Interviewer: The target is necrosis-inducing secreted protein 1 from Colletotrichum higginsianum: RIYGIAFPETVKAGDEVEAVITTENYIQAVQDIAIAFGIATEASAYPETLGNALGSFYLGPEESNTLENITETVTIPAGLAPGQYVVAAGLYSLYGASSSPTLSHYNVTVTVGNVTSETYVGSQR

The starting antibody Fv, numbered sequentially along each chain, is: VH: QVQLQESGPGLVKPSETLSLTCTVSGFDLNFFDVHWVRQAPGKGLEWLGVIDYEENTLYNTPFTSRLTISVDTSKNQFSLKLSSVTAADTAVYYCARKHKRYFHHWGQGTLVTVSS VL: EIVLTQSPDFQSVTPKEKVTITCRASQSVRGYLHWYQQKPDQSPKLLIKHASTLASGIPSRFSGSGSGTDFTLTINSLEAEDAATYYCQQGYNNIVTFGQGTKLEIK

Predicted structure:
């Protein structure tokens, strides 16, 4: 199942980056439907929102119950001022035999700066 | 820029252990998996195994008893050990990074010859 | 284990001709079928990802099609530099497998 996200610790405005969607073994079947990413300043990173849209991605059966991490390409908005930001994701999934609809929210703090780093930061489990 | 580079002894005696390293740069080893693939001279590609970001391994069935893949994140290195080698283990060995179920970055490969 | 069978094993081809290579999977791999080109003494190079999507920097004379169990790599108007061995690879499950390869030579 999906349990979080990871992004480069530092990103450059305008760069394409690989967003990592972290997965783990899970004994129940999960149907991950879609995931959306957003970015906001720390001051505007509210629990029920994702910030400015970075992208949204259908997952479906082919990207559900995978053991390997999933990657999706997003572009960091070119106009972001340097500073600390929160990248957030909203995930819609159906859990188990009852297909229980579940919303999950993940976030990481990143720095917008001069380069996109090789080092990633992951969300808390 | 993503880079992978294999290194190893070139020649290994039968029954001994083949040891290789893959030195990587340009990506975070804690979030991306590295796979090992080999190719015997004049033959096709053969997947050997993978180590995931949690250091769990999965090996191709013929190799489960002989193959060990490990990672040292402090050195940006992946290691492969294949025990009890024979001439059939003579091959070019590649490390490769997988993305969305395909291999988009390969090392240049290193030839290992098993010979008396 | 998912077995990938390529056809033909070998083909000698005249420049400018259209070449078709097939890959058949022993069970459905849906769209998780990828094509690589390998020239002598070189690493494999990704040509086609997800059955039909051209990889970055690959000439448009290469194309892929298929889904499920039957897949095709097509080279329209073959060039001398296309002499190589071609492999299909499935990424459907955790055990990766490759086809046995198709060697193309130029007449």
């Amino acid at each position: 199942r999906i349990y979080g996200i990871a992004f480069p610790e530092t990103v450059k405005a305008g760069d394409e980056v690989e967003a990592v969607i972290t997965t783990e073994n899970y004994i129940q079947a999960v149907q991950d439907i879609a995931i959306a990413f957003g970015i906001a300043t720390e001051a505007s990173a509210y629990p029920e929102t994702l910030g400015n849209a970075l992208g949204s991605f259908y997952l479906g059966p082919e990207e559900s119950n995978t053991l390997e991490n999933i990657t999706e390409t997003v572009t960091i908005p070119a106009g972001l001022a340097p500073g600390q930001y929160v990248v957030a994701a909203g995930l819609y999934s159906l859990y188990g035999a009852s297909s229980s609809p579940t919303l999950s929210h993940y976030n990481v703090t990143v720095t917008v700066g001069n380069v996109t780093s090789e080092t990633y930061v992951g969300s808390q489990r | 820029q993503v880079q992978l580079q294999e290194s190893g002894p070139g020649l290994v005696k039968p029954s001994e252990t083949l040891s290789l390293t893959c030195t990587v740069s340009g990506f975070d080893l804690n979030f991306f998996d590295v796979h090992w693939v080999r190719q015997a001279p004049g033959k096709g590609l053969e997947w050997l195994g993978v180590i995931d970001y949690e250091e769990n391994t999965l090996y191709n069935t013929p190799f489960t008893s002989r193959l060990t893949i490990s990672v040292d994140t402090s050195k940006n290195q992946f290691s492969l050990k294949l025990s009890s080698v024979t001439a059939a283990d003579t091959a070019v060995y590649y490390c490769a990074r997988k993305h969305k179920r395909y291999f988009h970055h390969w090392g240049q490969g290193t030839l290992v010859t098993v010979s008396s | 284990e998912i077995v990938l069978t390529q056809s033909p094993d070998f083909q000698s081809v005249t420049p400018k001709e259209k070449v078709t290579i097939t890959c058949r999977a022993s069970q459905s791999v849906r769209g998780y079928l990828h094509w690589y080109q390998q020239k002598p003494d070189q690493s494999p190079k990704l040509l086609i990802k997800h059955a039909s999507t051209l990889a970055s920097g690959i000439p448009s004379r290469f194309s892929g099609s298929g889904s499920g169990t039957d897949f095709t790599l097509t080279i329209n108007s073959l060039e001398a530099e296309d002499a190589a061995t071609y492999y299909c690879q499935q990424g459907y499950n955790n055990i990766v497998t490759f086809g046995q390869g198709t060697k193309l030579e130029i007449k």

What is the site like?

Designer: It spans strands bearing E18, V20, T71, E72 and Y120, and loops bearing E62, E63, L67 and E68. Residues without a heavy-chain or light-chain label are the target's. All structures and binding outcomes here are computational estimates, not measurements.

Interviewer: What happens in the first trial, heavy-chain Y53L and R101Y?

Designer: The pair is predicted to impair binding, so the start remains our reference, the best design so far. Neither version has a reliable pose, so contacts cannot say why.

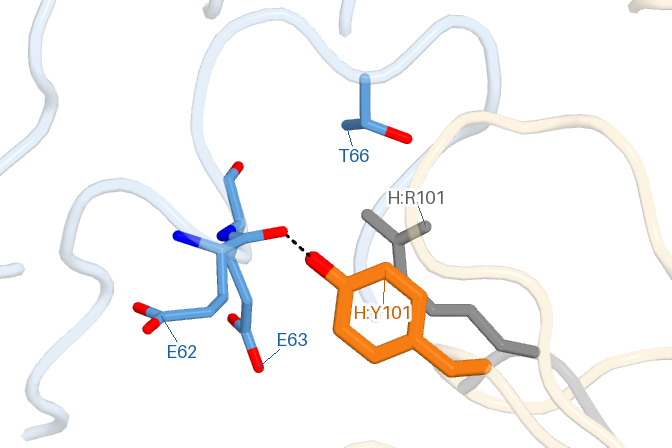
Heavy-chain R101Y beside E62, E63 and T66, with the old side chain gray, the new orange and target residues blue. Only one of the repeated predictions is pictured each time, with dashes for its possible hydrogen bonds; the discussion ignores those that don't recur across predictions.

Interviewer: And heavy-chain N30T with K98R?

Designer: They are predicted to be deleterious and are dropped. Both preserve charge, and the antibody's placement remains too uncertain to interpret.

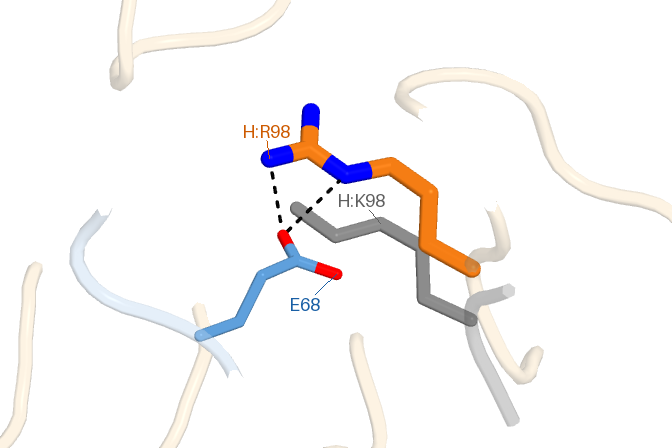
Heavy-chain K98R with E68.

Interviewer: What about heavy-chain D52Y and K100R?

Designer: These are predicted to improve binding and enter the reference. A credible pose emerges, with heavy-chain Y52 against L67 and E68, and heavy-chain R100 forming salt bridges to E63 and E72. Removing an acid near E68 may help, as may arginine's ability to span two carboxylates.

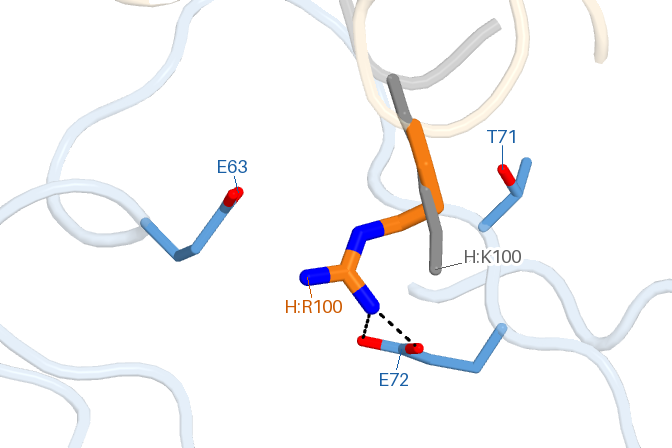
Heavy-chain K100R with E63, T71 and E72.

Interviewer: How do heavy-chain F31Y and H104A fare?

Designer: The prediction is neutral, so the reference stands. Tyrosine keeps phenylalanine's contacts with A6, V20, T22 and Y120, and hydrogen-bonds to the G122 backbone. Alanine loses histidine's faint touch on E18. Gains and losses elsewhere may cancel.

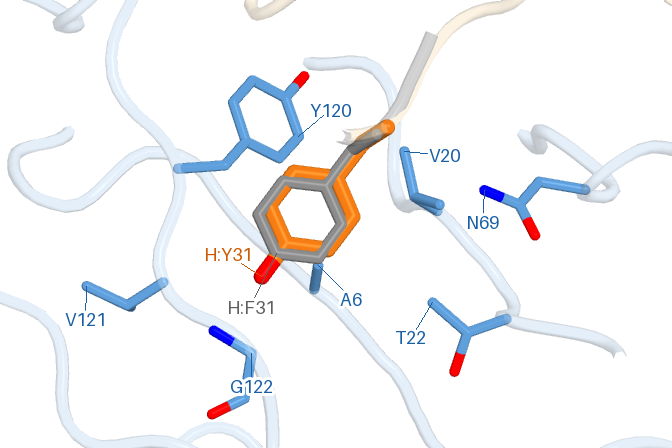
Heavy-chain F31Y with A6, V20, T22, Y120 and G122.

Interviewer: Heavy-chain F27Y with light-chain N94L?

Designer: That is predicted to be strongly deleterious and is discarded. The old residues only graze E118 and L67 respectively, which hardly explains why the pose becomes unreliable.

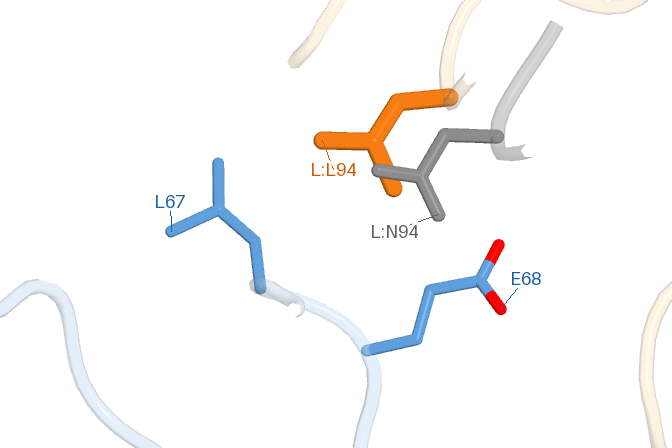
Light-chain N94L with L67 and E68.

Interviewer: What do heavy-chain Y52W and Y53K do?

Designer: They are predicted to impair binding severely. In the reference, which stays, heavy-chain Y52 covers L67 and E68, while heavy-chain Y53 hydrogen-bonds to Y3 and R125. Replacing both leaves no dependable pose, but neither can be blamed alone.

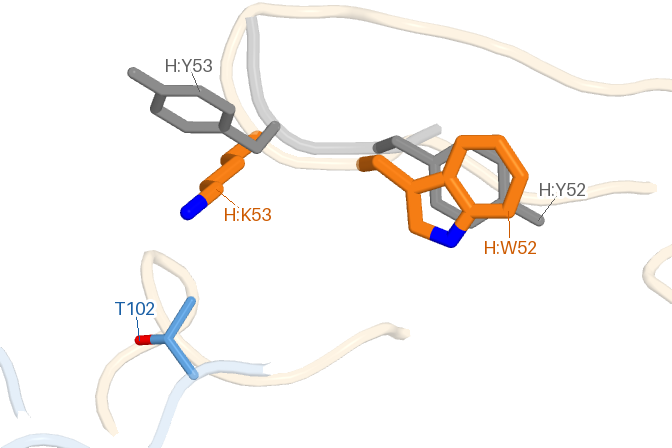
Heavy-chain Y52W and Y53K with T102, the earlier binder overlaid on the new pose.

Interviewer: And heavy-chain R97N with light-chain Y92R?

Designer: The predicted effect is highly deleterious, so neither is kept. Heavy-chain R97 forms a salt bridge with E18, and light-chain Y92 rests against E62. Losing either could explain why the pose turns uncertain.

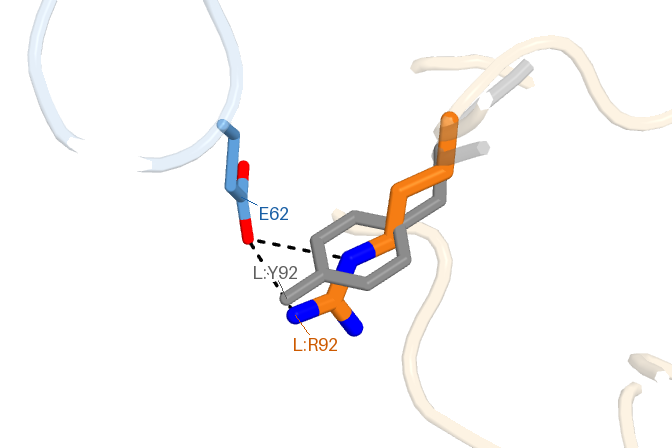
Light-chain Y92R with E62.

Interviewer: What about heavy-chain R101K and light-chain V96S?

Designer: This trial is predicted to be beneficial and becomes the reference. Lysine keeps arginine's hydrogen bond to the E62 backbone but loses the E63 salt bridge. Light-chain position 96 makes no lasting contact either way. Heavy-chain Y53 gains contact with E24, though that is little to explain the improvement.

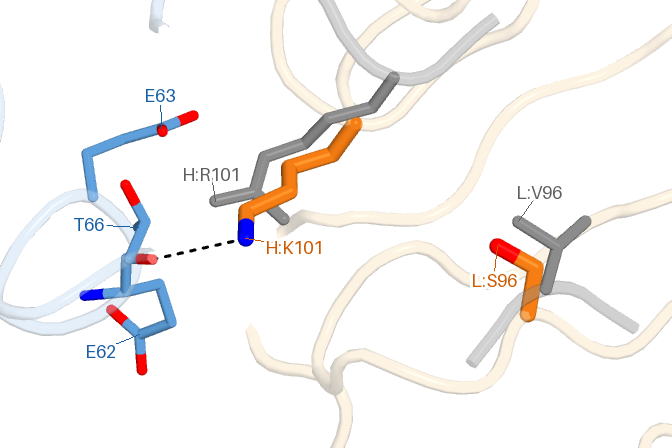
Heavy-chain R101K and light-chain V96S with E62, E63 and T66.

Interviewer: Heavy-chain D28M and H99L?

Designer: They are predicted to impair binding greatly and are rejected. Heavy-chain D28 lies against Y120 and hydrogen-bonds to its backbone, while heavy-chain H99 touches and hydrogen-bonds to T71. Hydrophobic replacements probably forfeit those bonds, and no clear pose remains.

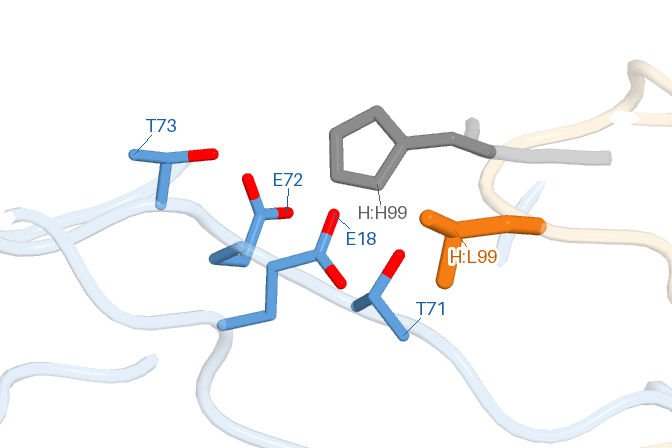
Heavy-chain H99L with E18, T71, E72 and T73.

Interviewer: And heavy-chain D28I with H99S?

Designer: Again the prediction is strongly deleterious, with an uncertain pose, and the reference holds. Serine is polar but may be too short to reach T71, and isoleucine's side chain cannot hydrogen-bond to Y120. Either position could be responsible.

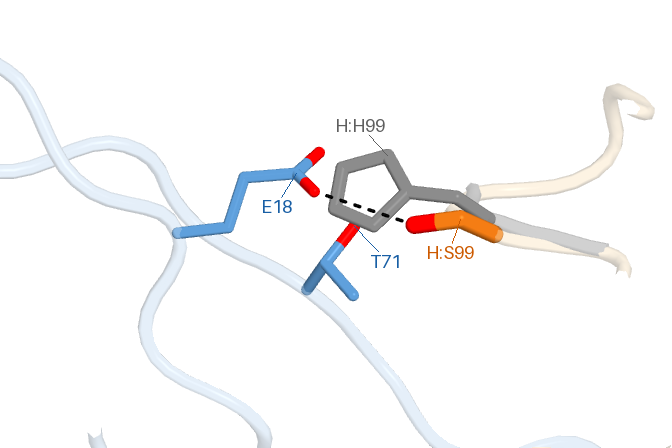
Heavy-chain H99S with E18 and T71, the earlier binder overlaid on the new pose.

Interviewer: What if heavy-chain F31Y comes with light-chain R30S?

Designer: Binding is predicted to improve, and both carry forward. Tyrosine again bonds to the G122 backbone, while serine replaces arginine's packing and salt bridge at E62 with a hydrogen bond. Both the partner mutation and the reference differ from the earlier neutral trial, so the credit cannot be assigned.

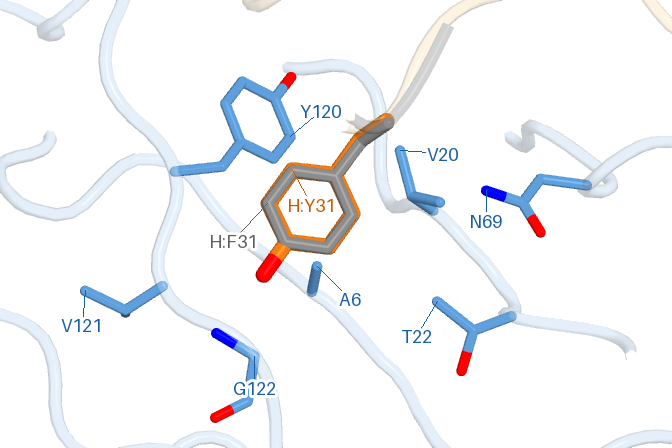
Heavy-chain F31Y with V20, T22, N69, Y120 and G122.

Interviewer: How about heavy-chain L29V, Y53K and K98I?

Designer: The three are predicted to be beneficial and join the reference. Heavy-chain position 53 leaves E24 and N25 to hydrogen-bond with N69 and the backbones of T23 and L67, where carbonyl oxygens would suit lysine. So this mutation, earlier part of a damaging pair, can be accommodated. Heavy-chain I98 merely touches E68 where lysine made a salt bridge, and heavy-chain position 29 still has no persistent contact.

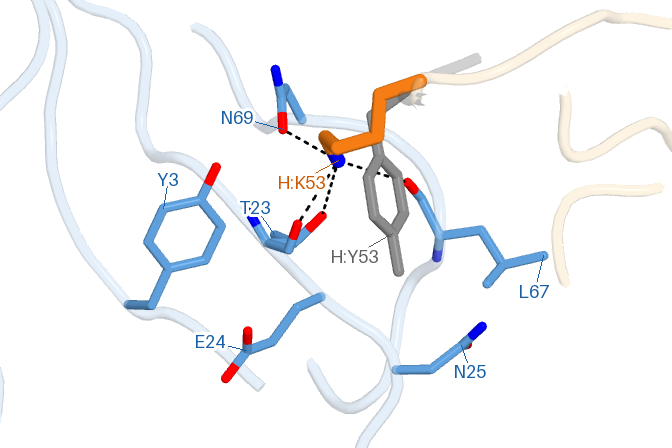
Heavy-chain Y53K with T23, E24, N25, L67 and N69.

Interviewer: Heavy-chain I98T with light-chain N94H?

Designer: They are predicted to be neutral and are not adopted. Threonine trades packing on E68 for a hydrogen bond, while histidine makes the opposite trade at T66, perhaps balancing it.

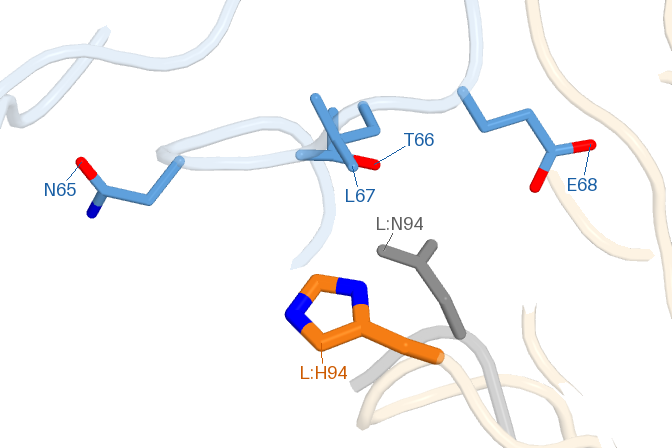
Light-chain N94H with N65, T66, L67 and E68.

Interviewer: What comes of heavy-chain D33N and Y52M?

Designer: Predicted binding is about the same, so the reference stays. Asparagine removes a negative charge beside E68 and rests against that residue, but loses a hydrogen bond to the N69 backbone. Methionine covers L67 and E68, as tyrosine does.

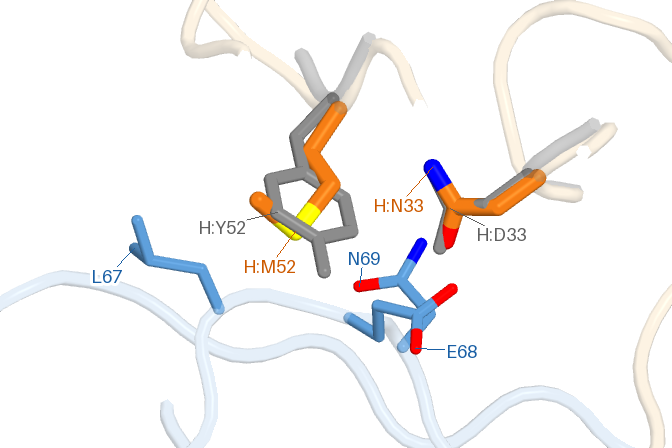
Heavy-chain D33N and Y52M with L67, E68 and N69.

Interviewer: And heavy-chain D33A with Y52M?

Designer: This pair is predicted to improve binding and becomes the reference. Alanine likewise removes the repulsion, gives up the N69 bond and touches E68, while methionine makes the same contacts. Only heavy-chain position 33 differs from the previous trial, so alanine is favored over asparagine, perhaps because it leaves E68 more room.

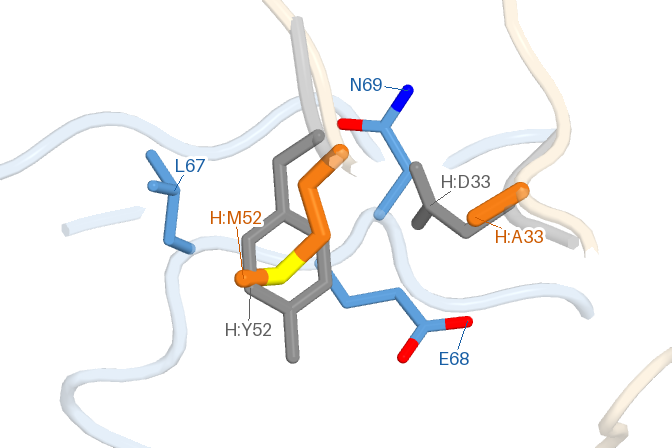
Heavy-chain D33A and Y52M with L67, E68 and N69.

Interviewer: What about heavy-chain K101R and light-chain N93G?

Designer: They are predicted to be deleterious and are set aside. In this reference lysine both bonds to the E62 backbone and pairs with E63. Arginine keeps those links but loses the packing against E62, and other residues' contacts with Y58, T66 and L67 disappear despite gains elsewhere. Light-chain position 93 has no stable contact either way, though glycine might loosen its loop.

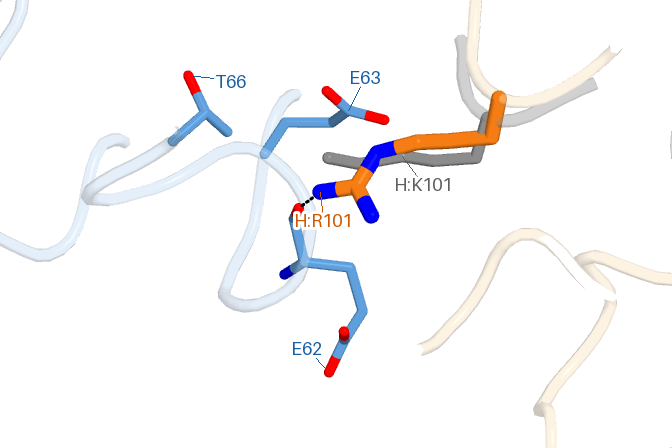
Heavy-chain K101R with E62, E63 and T66.

Interviewer: And heavy-chain M52W and I98T with light-chain S96T?

Designer: The predicted effect is neutral, leaving the reference in place. Tryptophan keeps methionine's contacts and adds a hydrogen bond to the L67 backbone. Heavy-chain T98 bonds to E68, which isoleucine only brushes, and light-chain position 96 still lacks a regular contact. Losses elsewhere at T66 and L67 may offset the new bonds.

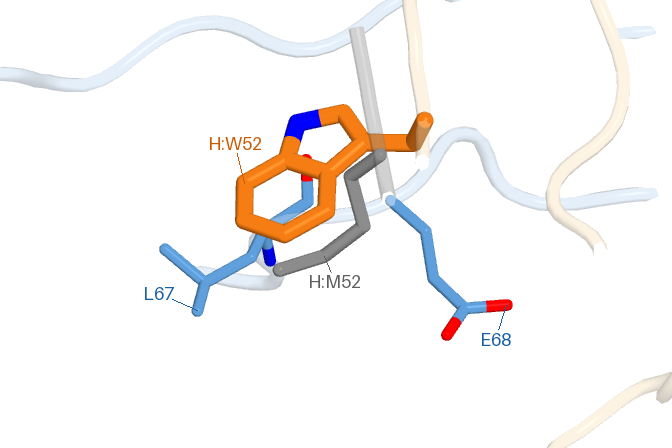
Heavy-chain M52W with L67 and E68.

Interviewer: Which design is best overall?

Designer: The one carrying heavy-chain L29V, F31Y, D33A, D52M, Y53K, K98I, K100R and R101K, with light-chain R30S and V96S. It has a confidently modelled interface and is predicted to bind far better than the start: VH: QVQLQESGPGLVKPSETLSLTCTVSGFDVNYFAVHWVRQAPGKGLEWLGVIMKEENTLYNTPFTSRLTISVDTSKNQFSLKLSSVTAADTAVYYCARIHRKYFHHWGQGTLVTVSS VL: EIVLTQSPDFQSVTPKEKVTITCRASQSVSGYLHWYQQKPDQSPKLLIKHASTLASGIPSRFSGSGSGTDFTLTINSLEAEDAATYYCQQGYNNISTFGQGTKLEIK

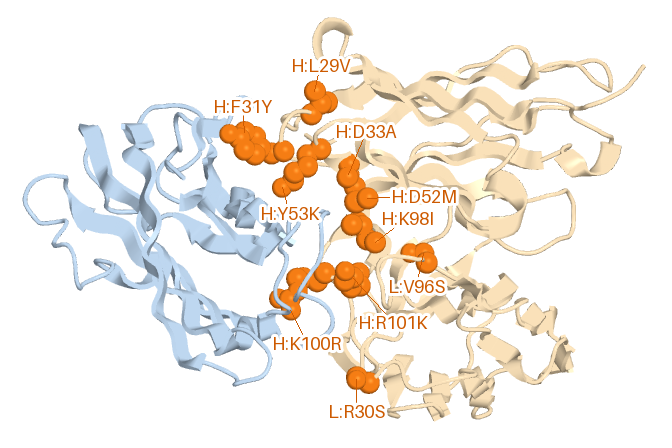
The final complex, with the target pale blue, the binder pale orange and side chains that differ from the start as orange spheres.

Interviewer: So what does this target want from a binder?

Designer: The predictions favor positive charges facing its glutamates: heavy-chain R97 at E18, heavy-chain R100 at E63 and E72, and heavy-chain K101 at E62 and E63. Aromatic rings at heavy-chain positions 31 and 32 cover V20 and Y120, while light-chain Y32 and Y92 lie against E62.

Around L67 to N69, they favor a small, uncharged residue at heavy-chain position 33, a sizeable uncharged one at 52 and a long hydrogen-bond donor at 53. They argue against acids beside E68, against replacing heavy-chain D28 and H99 together, and against jointly losing heavy-chain R97 and light-chain Y92. Even the peripheral pair heavy-chain F27Y and light-chain N94L is disfavored. Because the mutations come in groups, most preferences at single positions remain inferences.